Interviewer: The target is the delta subunit of mitochondrial ATP synthase from Agaricus bisporus.

Its sequence is: AEISDKLKLSLALPHKAIFSSQDVVQVNIPAESGDMGILSSHVPSIEPLRPGVVEVVEDSGSQKWFVSGGFATVHPNNRLTINVVEAAPLEDFSIEAIRANLQEANKVAAGSGSEADKMEAQIEAEVYEALQHALAK

The starting minibinder, of 65 residues, is: MRDYPPFTDEEIKEQAKLFRDSGVTINQLKAGITLLESLEDFDEGSEIGVKNIEKIIEEFEKAAQ

Co-folded model of the target and the binder:
């Protein structure tokens, strides 16, 4: 008989699970250290995430979820837990709206407002840039 | 419509601890608000989600100082 070596994925928001101990082939994560592919038998680790795409590869196909940040925990026993601050499928965003929001965020960041407002705009721009890149592909 | 229940005080503290212990920064928490505000169909549920994250940020800042 074949022995399954699939990865068990849990991907959770603070209020709900998107995936709950589901068998998957591979998960691609936007780690701050660089994009990473996680398969079964990956060494245990904790990886902080930057804004970007989590791609869940299953036998039937793949799903892409844009995440704002969080962390991934590679457990022993072929388990992967990803706890994100927020996530949504890419189709929930409009490229036209994201382009406009990025333009406005950059304007605020370069403007004459308070340093707090500029810093907030820089955070926003990072998210919008990652979204624009993800949607443009 | 997104289904975001308002978090209890206990839930806020649990999430703040989880994220802090794992190295999540305040900037990453704020990035979550930006994601929600970027949704094409931002609704009442999304607004509750933003407020939940804002409470997590407040708890995060409390523990820092």
């Amino acid at each position: 008989a074949e022995i399954s070596d699939k990865l068990k994925l849990s991907l959770a928001l603070p209020h709900k699970a998107i995936f709950s101990s589901q068998d998957v082939v591979q998960v691609n994560i936007p780690a701050e250290s660089g994009d990473m592919g996680i398969l079964s038998s990956h060494v245990p680790s904790i990886e902080p995430l930057r804004p970007g795409v989590v791609e869940v590869v299953e036998d039937s196909g793949s799903q892409k979820w844009f995440v704002s940040g969080g962390f991934a925990t590679v457990h022993p026993n072929n388990r992967l837990t990803i706890n994100v601050v927020e996530a949504a499928p890419l189709e929930d965003f409009s490229i036209e709206a994201i382009r406009a929001n990025l333009q406005e965020a950059n304007k605020v960041a370069a403007g004459s407002g308070s340093e707090a407002d500029k810093m907030e705009a820089q955070i926003e721009a990072e998210v919008y840039e990652a979204l624009q890149h993800a949607l443009a592909k | 419509m997104r289904d975001y229940p308002p978090f209890t005080d206990e839930e806020i503290k649990e999430q703040a601890k989880l994220f802090r212990d794992s190295g999540v920064t305040i900037n990453q928490l704020k990035a979550g608000i930006t994601l929600l505000e970027s949704l094409e169909d931002f609704d009442e549920g999304s607004e509750i989600g933003v407020k939940n994250i804002e409470k997590i940020i407040e708890e995060f800042e409390k523990a820092a100082q």

Where does it sit?

Designer: Its opening loop lies against target Pro14 and His15, and helix 1 covers Phe71. Helix 2 runs across the target's Ser68 and Val85 loops, also reaching Phe93 and Ile123. All structures and outcomes here are computed predictions, not measurements.

Interviewer: The first round is L35R. What happens?

Designer: Binder Leu35, on helix 2, nestles among target Phe66, Val67, Ser68, Glu86, Ala87 and Phe93. The variant ranks far lower and is dropped. No reliable pose emerges, probably because this largely nonpolar pocket cannot accommodate a long, charged side chain.

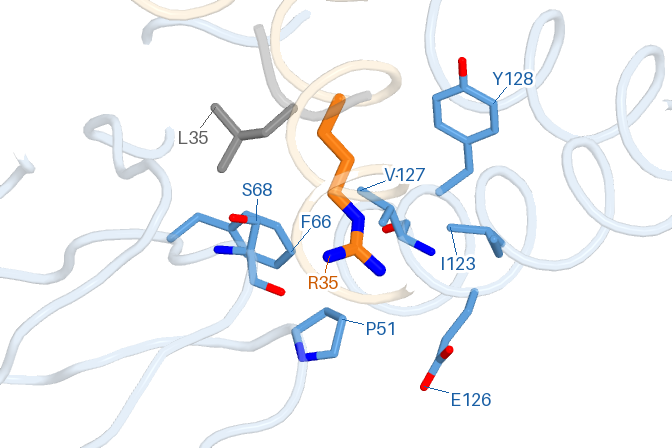
L35R overlaid on the parent's pose near target Phe66, Ser68 and Val127, with the old side chain gray, the new orange and target residues blue. Throughout, dashed lines are the polar contacts of just the one model drawn; some don't hold up in repeat predictions, and the text doesn't count them.

Interviewer: And F7L?

Designer: Phe7, in the binder's opening loop, rests on target Pro14 and His15. The modelled interaction gets stronger, so this becomes the parent sequence. Leucine keeps both contacts, and binder Ile56 now reaches Pro14, perhaps because the ring's removal makes room.

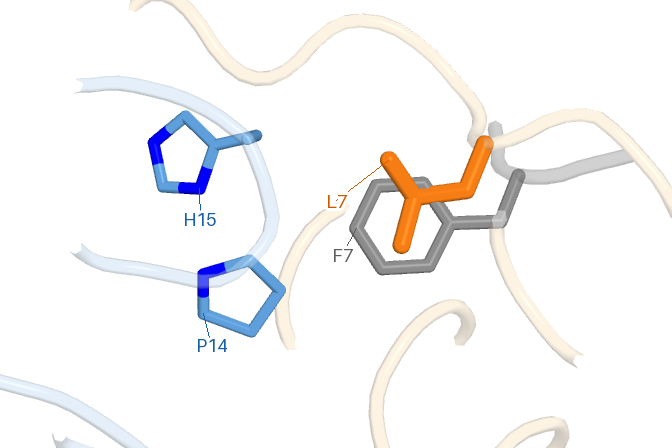
F7L beside target Pro14 and His15.

Interviewer: What about D3E+L18R?

Designer: Binder Asp3 grazes target His15, while Leu18 on helix 1 meets target Phe71 and Asn83. The predicted effect is negative, and the parent stays. Glu3 still grazes His15, Arg18 keeps only Phe71, and binder Leu7 and Ile56 lose target Pro14. Charge may suit this patch poorly, but neither replacement is isolated.

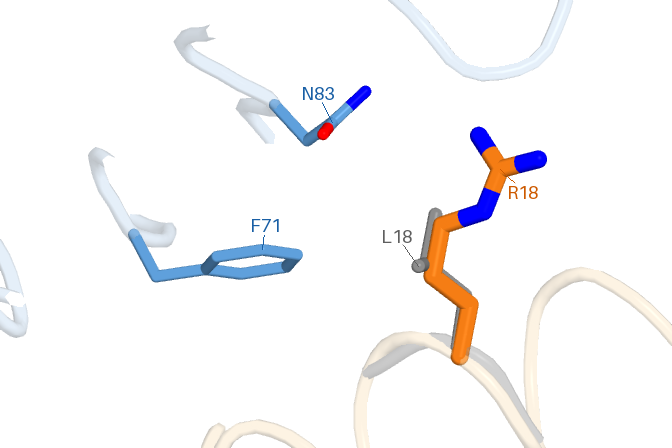
L18R beside target Phe71 and Asn83.

Interviewer: How does Q15I fare?

Designer: Gln15, on binder helix 1, leans on target Pro14. The ranking hardly moves, and ties leave the parent sequence unchanged. Isoleucine keeps that contact, though binder Leu7 and Ile56 lose theirs with the proline.

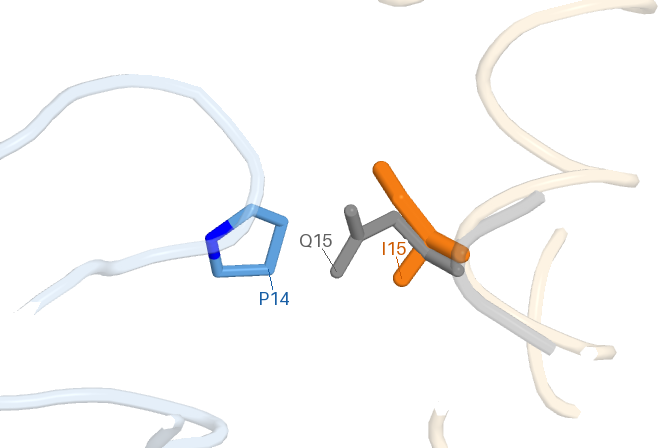
Q15I beside target Pro14.

Interviewer: What does P5R+S22N do?

Designer: Binder Pro5, in the loop, touches target His15, and Ser22 on helix 1 touches target Phe71. The pair is predicted to strengthen binding, and both carry forward. Arg5 only brushes His15, Asn22 keeps Phe71, and binder Asp3 gains a salt bridge to target Lys16. A freer loop might explain it, but either replacement could be responsible.

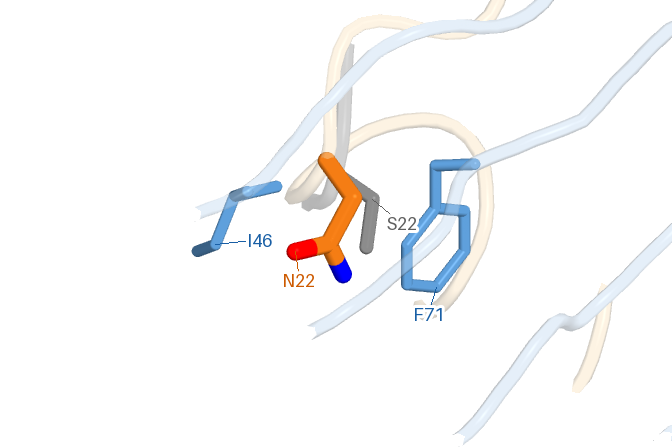
S22N near target Ile46 and Phe71.

Interviewer: And K30F?

Designer: Lys30, on binder helix 2, lies against target Ile123. The predicted effect is neutral. Phenylalanine touches the same residue, suggesting that lysine's hydrocarbon stem already supplies enough packing.

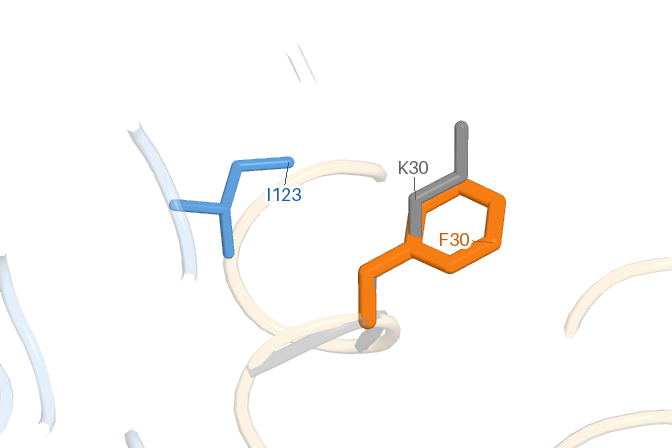
K30F beside target Ile123.

Interviewer: What comes of G32Y?

Designer: Binder Gly32, on helix 2, skims target Ser68, Val85 and Glu86. The modelled interaction gets much weaker, so glycine stays. Tyrosine contacts those residues and Val84, and hydrogen-bonds to the target's Gly69 backbone. However, binder Phe19, Leu29 and Lys30 lose target Pro14, Val85 and Ile123, respectively. The ring probably wedges the helix out of position.

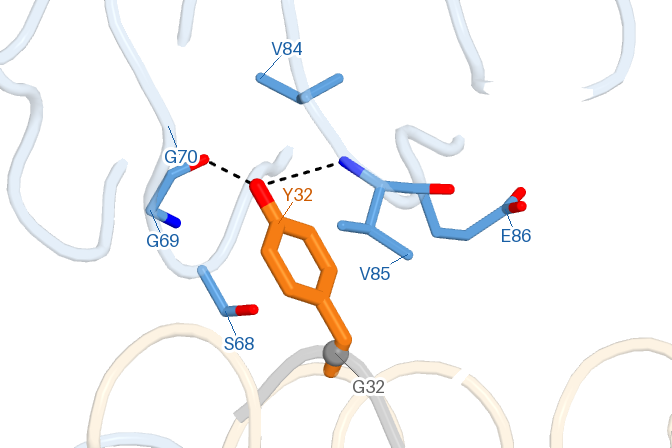
G32Y among target Ser68, Gly69, Val85 and Glu86.

Interviewer: What about L18A?

Designer: Binder Leu18 touches target Phe71 and Asn83. The variant ranks about level with the parent. Alanine scarcely reaches Phe71, so leucine's packing seems dispensable, and its loss alone is unlikely to explain D3E+L18R.

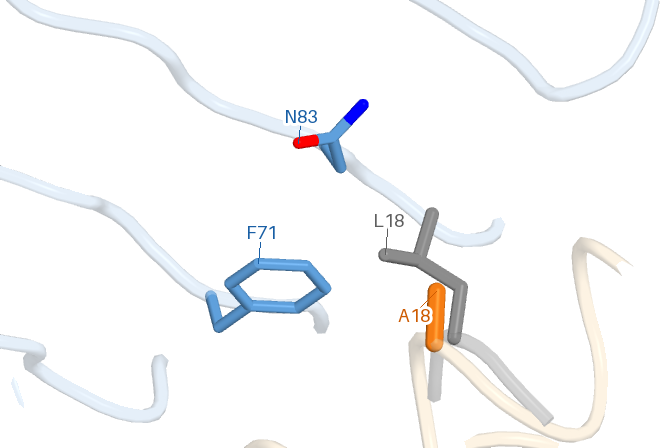
L18A near target Phe71 and Asn83.

Interviewer: And its neighbour, with F19Q?

Designer: Binder Phe19 spans target Pro14, Phe71, Asn83, Val84 and Val85. The replacement is predicted to weaken binding and is set aside. Glutamine retains only Phe71, and is probably too slender and polar to cover this mostly hydrophobic surface.

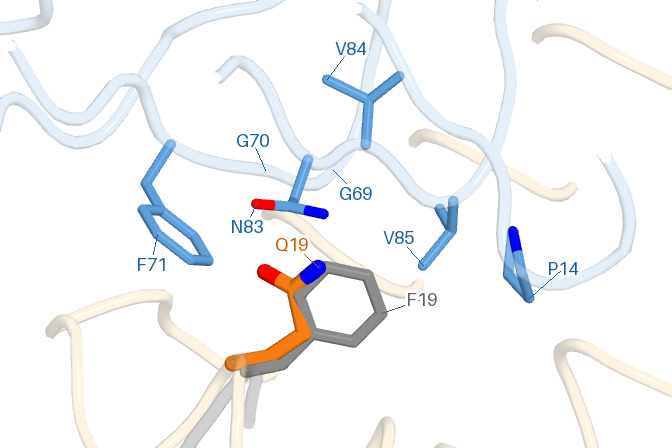
F19Q near target Pro14, Phe71, Val84 and Val85.

Interviewer: How does Q28L turn out?

Designer: Gln28, on binder helix 2, hydrogen-bonds to target Glu32 and the Leu49 backbone. Predicted binding is essentially unchanged. Leucine gives up those bonds and sits loosely near target Pro51 and Gly69, suggesting that the bonds bring little net benefit.

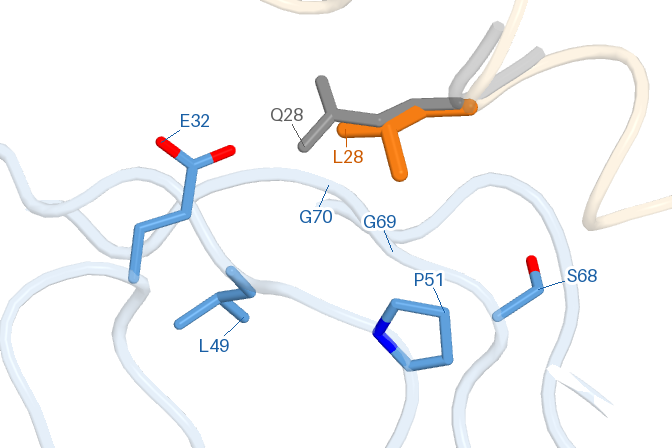
Q28L near target Glu32, Leu49, Pro51 and Gly69.

Interviewer: And Q28I?

Designer: The parent still has Gln28, with the same hydrogen bonds. This variant ranks higher and becomes the parent sequence. Isoleucine settles against target Gly69, although binder Asp3 loses its bridge to target Lys16. Since leucine only ties, the gain probably reflects shape: isoleucine branches nearer the backbone.

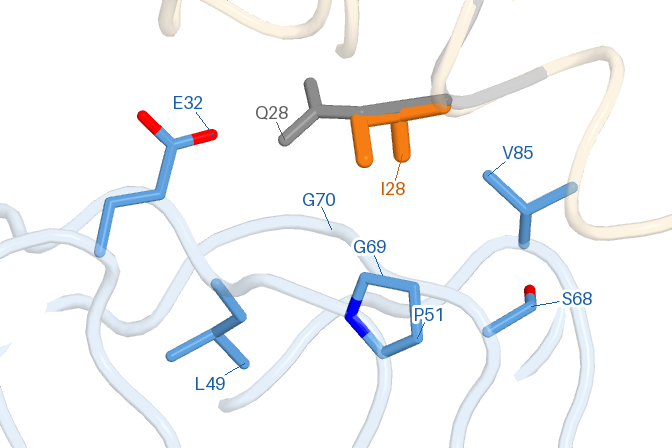
Q28I near target Glu32, Leu49 and Gly69.

Interviewer: What happens with Y4Q?

Designer: Tyr4, in the binder's loop, rests on target His15 and Glu86, hydrogen-bonding to the latter. The modelled interaction holds steady. Glutamine hydrogen-bonds to both, while binder Arg2 moves its salt bridge from target Asp92 to Glu86. These polar contacts may compensate for the ring.

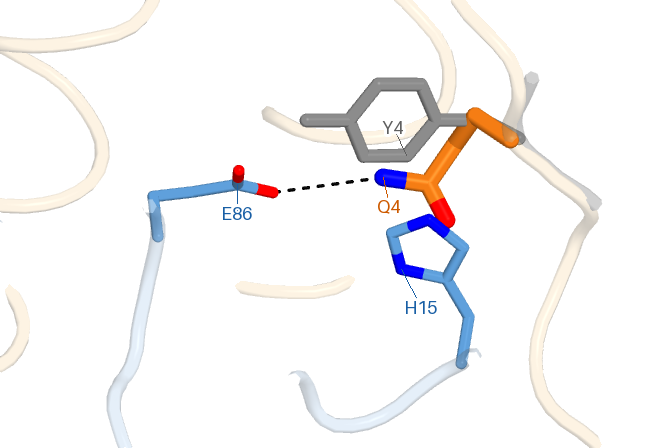
Y4Q beside target His15 and Glu86.

Interviewer: And R2N?

Designer: Binder Arg2, in that loop, forms a salt bridge with target Asp92. The ranking stays much the same. Asparagine finds no lasting contact, so the bridge seems to add little, as is common for exposed charge pairs.

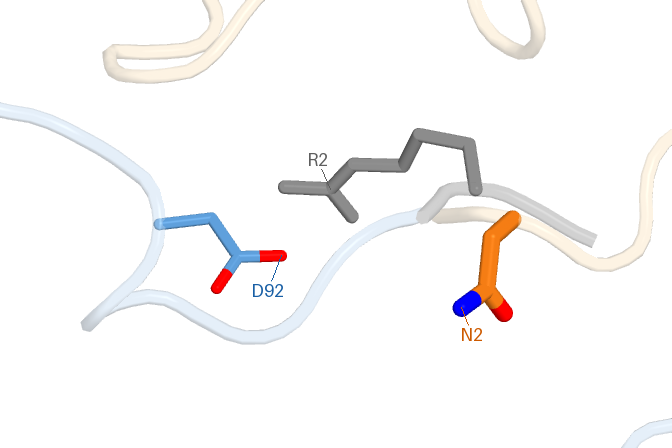
R2N near target Asp92.

Interviewer: What does N22P do?

Designer: Binder Asn22 meets target Phe71. There is no clear change in predicted binding. Proline keeps the contact, and may be tolerated because it falls near the end of helix 1.

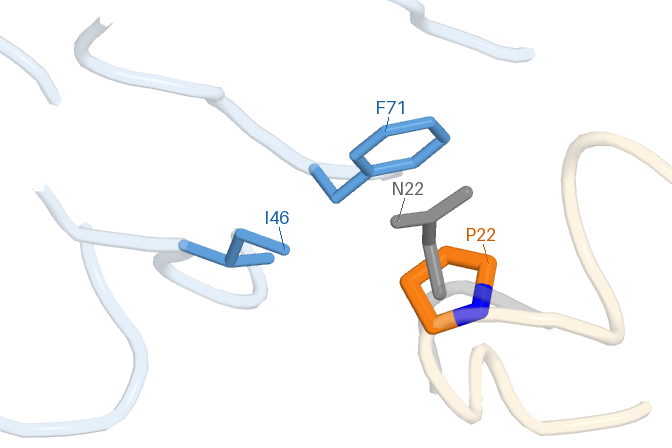
N22P near target Ile46 and Phe71.

Interviewer: How about L7I?

Designer: Binder Leu7 sits on target Pro14 and His15. The two versions rank alike. Isoleucine touches both residues too, so either aliphatic shape appears to fit.

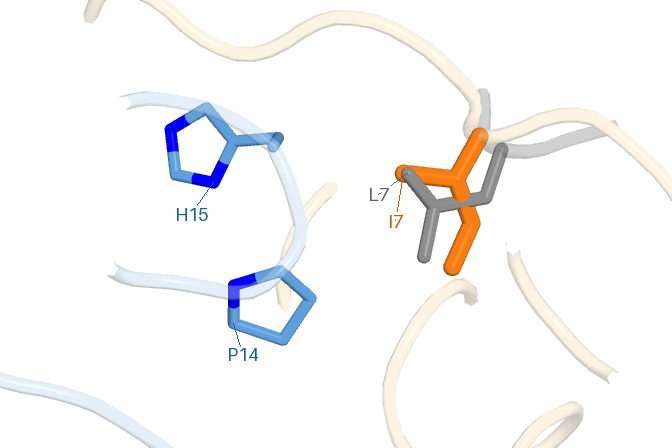
L7I beside target Pro14 and His15.

Interviewer: And N27D+L35I?

Designer: On binder helix 2, Asn27 touches target Ile123, and Leu35 fills the pocket by target Phe66 and Phe93. The pair ranks lower, and neither is kept. Asp27 retains Ile123, but Ile35 loses target Val67 and Ala87. Poorer pocket filling could be responsible, as could repulsion between aspartate and target Glu120 or Glu124; this round cannot separate them.

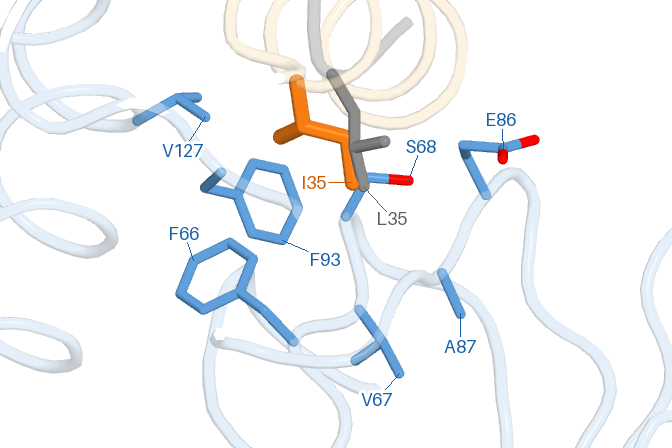
L35I among target Phe66, Val67, Ala87 and Phe93.

Interviewer: What about F19W?

Designer: Binder Phe19 covers target Pro14, Phe71 and Asn83 through Val85. The predicted effect is negligible, so phenylalanine stays. Tryptophan keeps all but Pro14, which fits a preference for a large hydrophobic side chain.

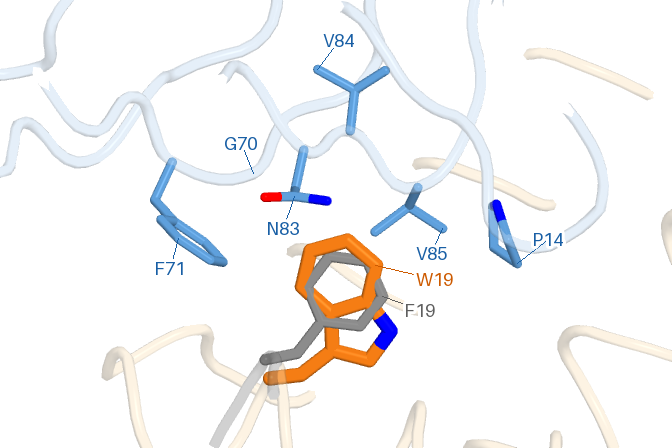
F19W among target Pro14, Phe71, Asn83 and Val85.

Interviewer: Which design ranks highest overall?

Designer: The one carrying P5R+F7L+S22N+Q28I, which ranks far above the start and has a confidently predicted interface.

Its sequence is: MRDYRPLTDEEIKEQAKLFRDNGVTINILKAGITLLESLEDFDEGSEIGVKNIEKIIEEFEKAAQ

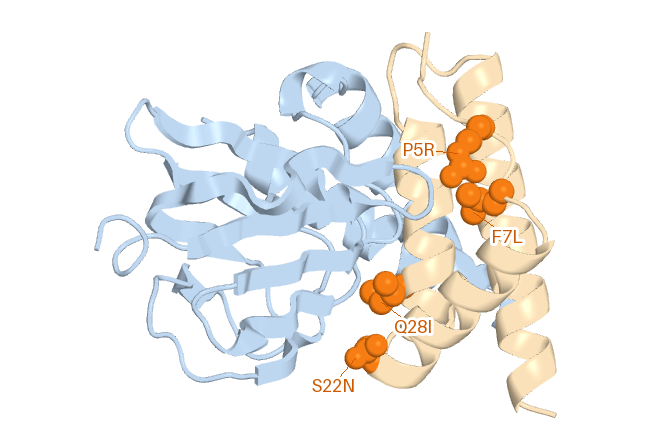
The final complex, with the target pale blue, the binder pale orange and side chains that differ from the start as orange spheres.

Interviewer: So what does this target want from a binder?

Designer: The predictions favor closely fitted hydrophobic contacts: binder Leu35 in the pocket by target Phe66 and Phe93, an aromatic residue at 19 over target Phe71 and Val85, isoleucine at 28 against target Gly69, and leucine or isoleucine at 7 beside target Pro14. Binder Arg5 and Asn22 are supported only as a pair, while positions 2, 4, 15, 18, 22 and 30 each tolerate a quite different side chain.

The predictions argue against arginine at binder position 35, a polar residue like glutamine at 19, and a bulky ring in place of Gly32, where helix 2 seems to need a close approach to the target.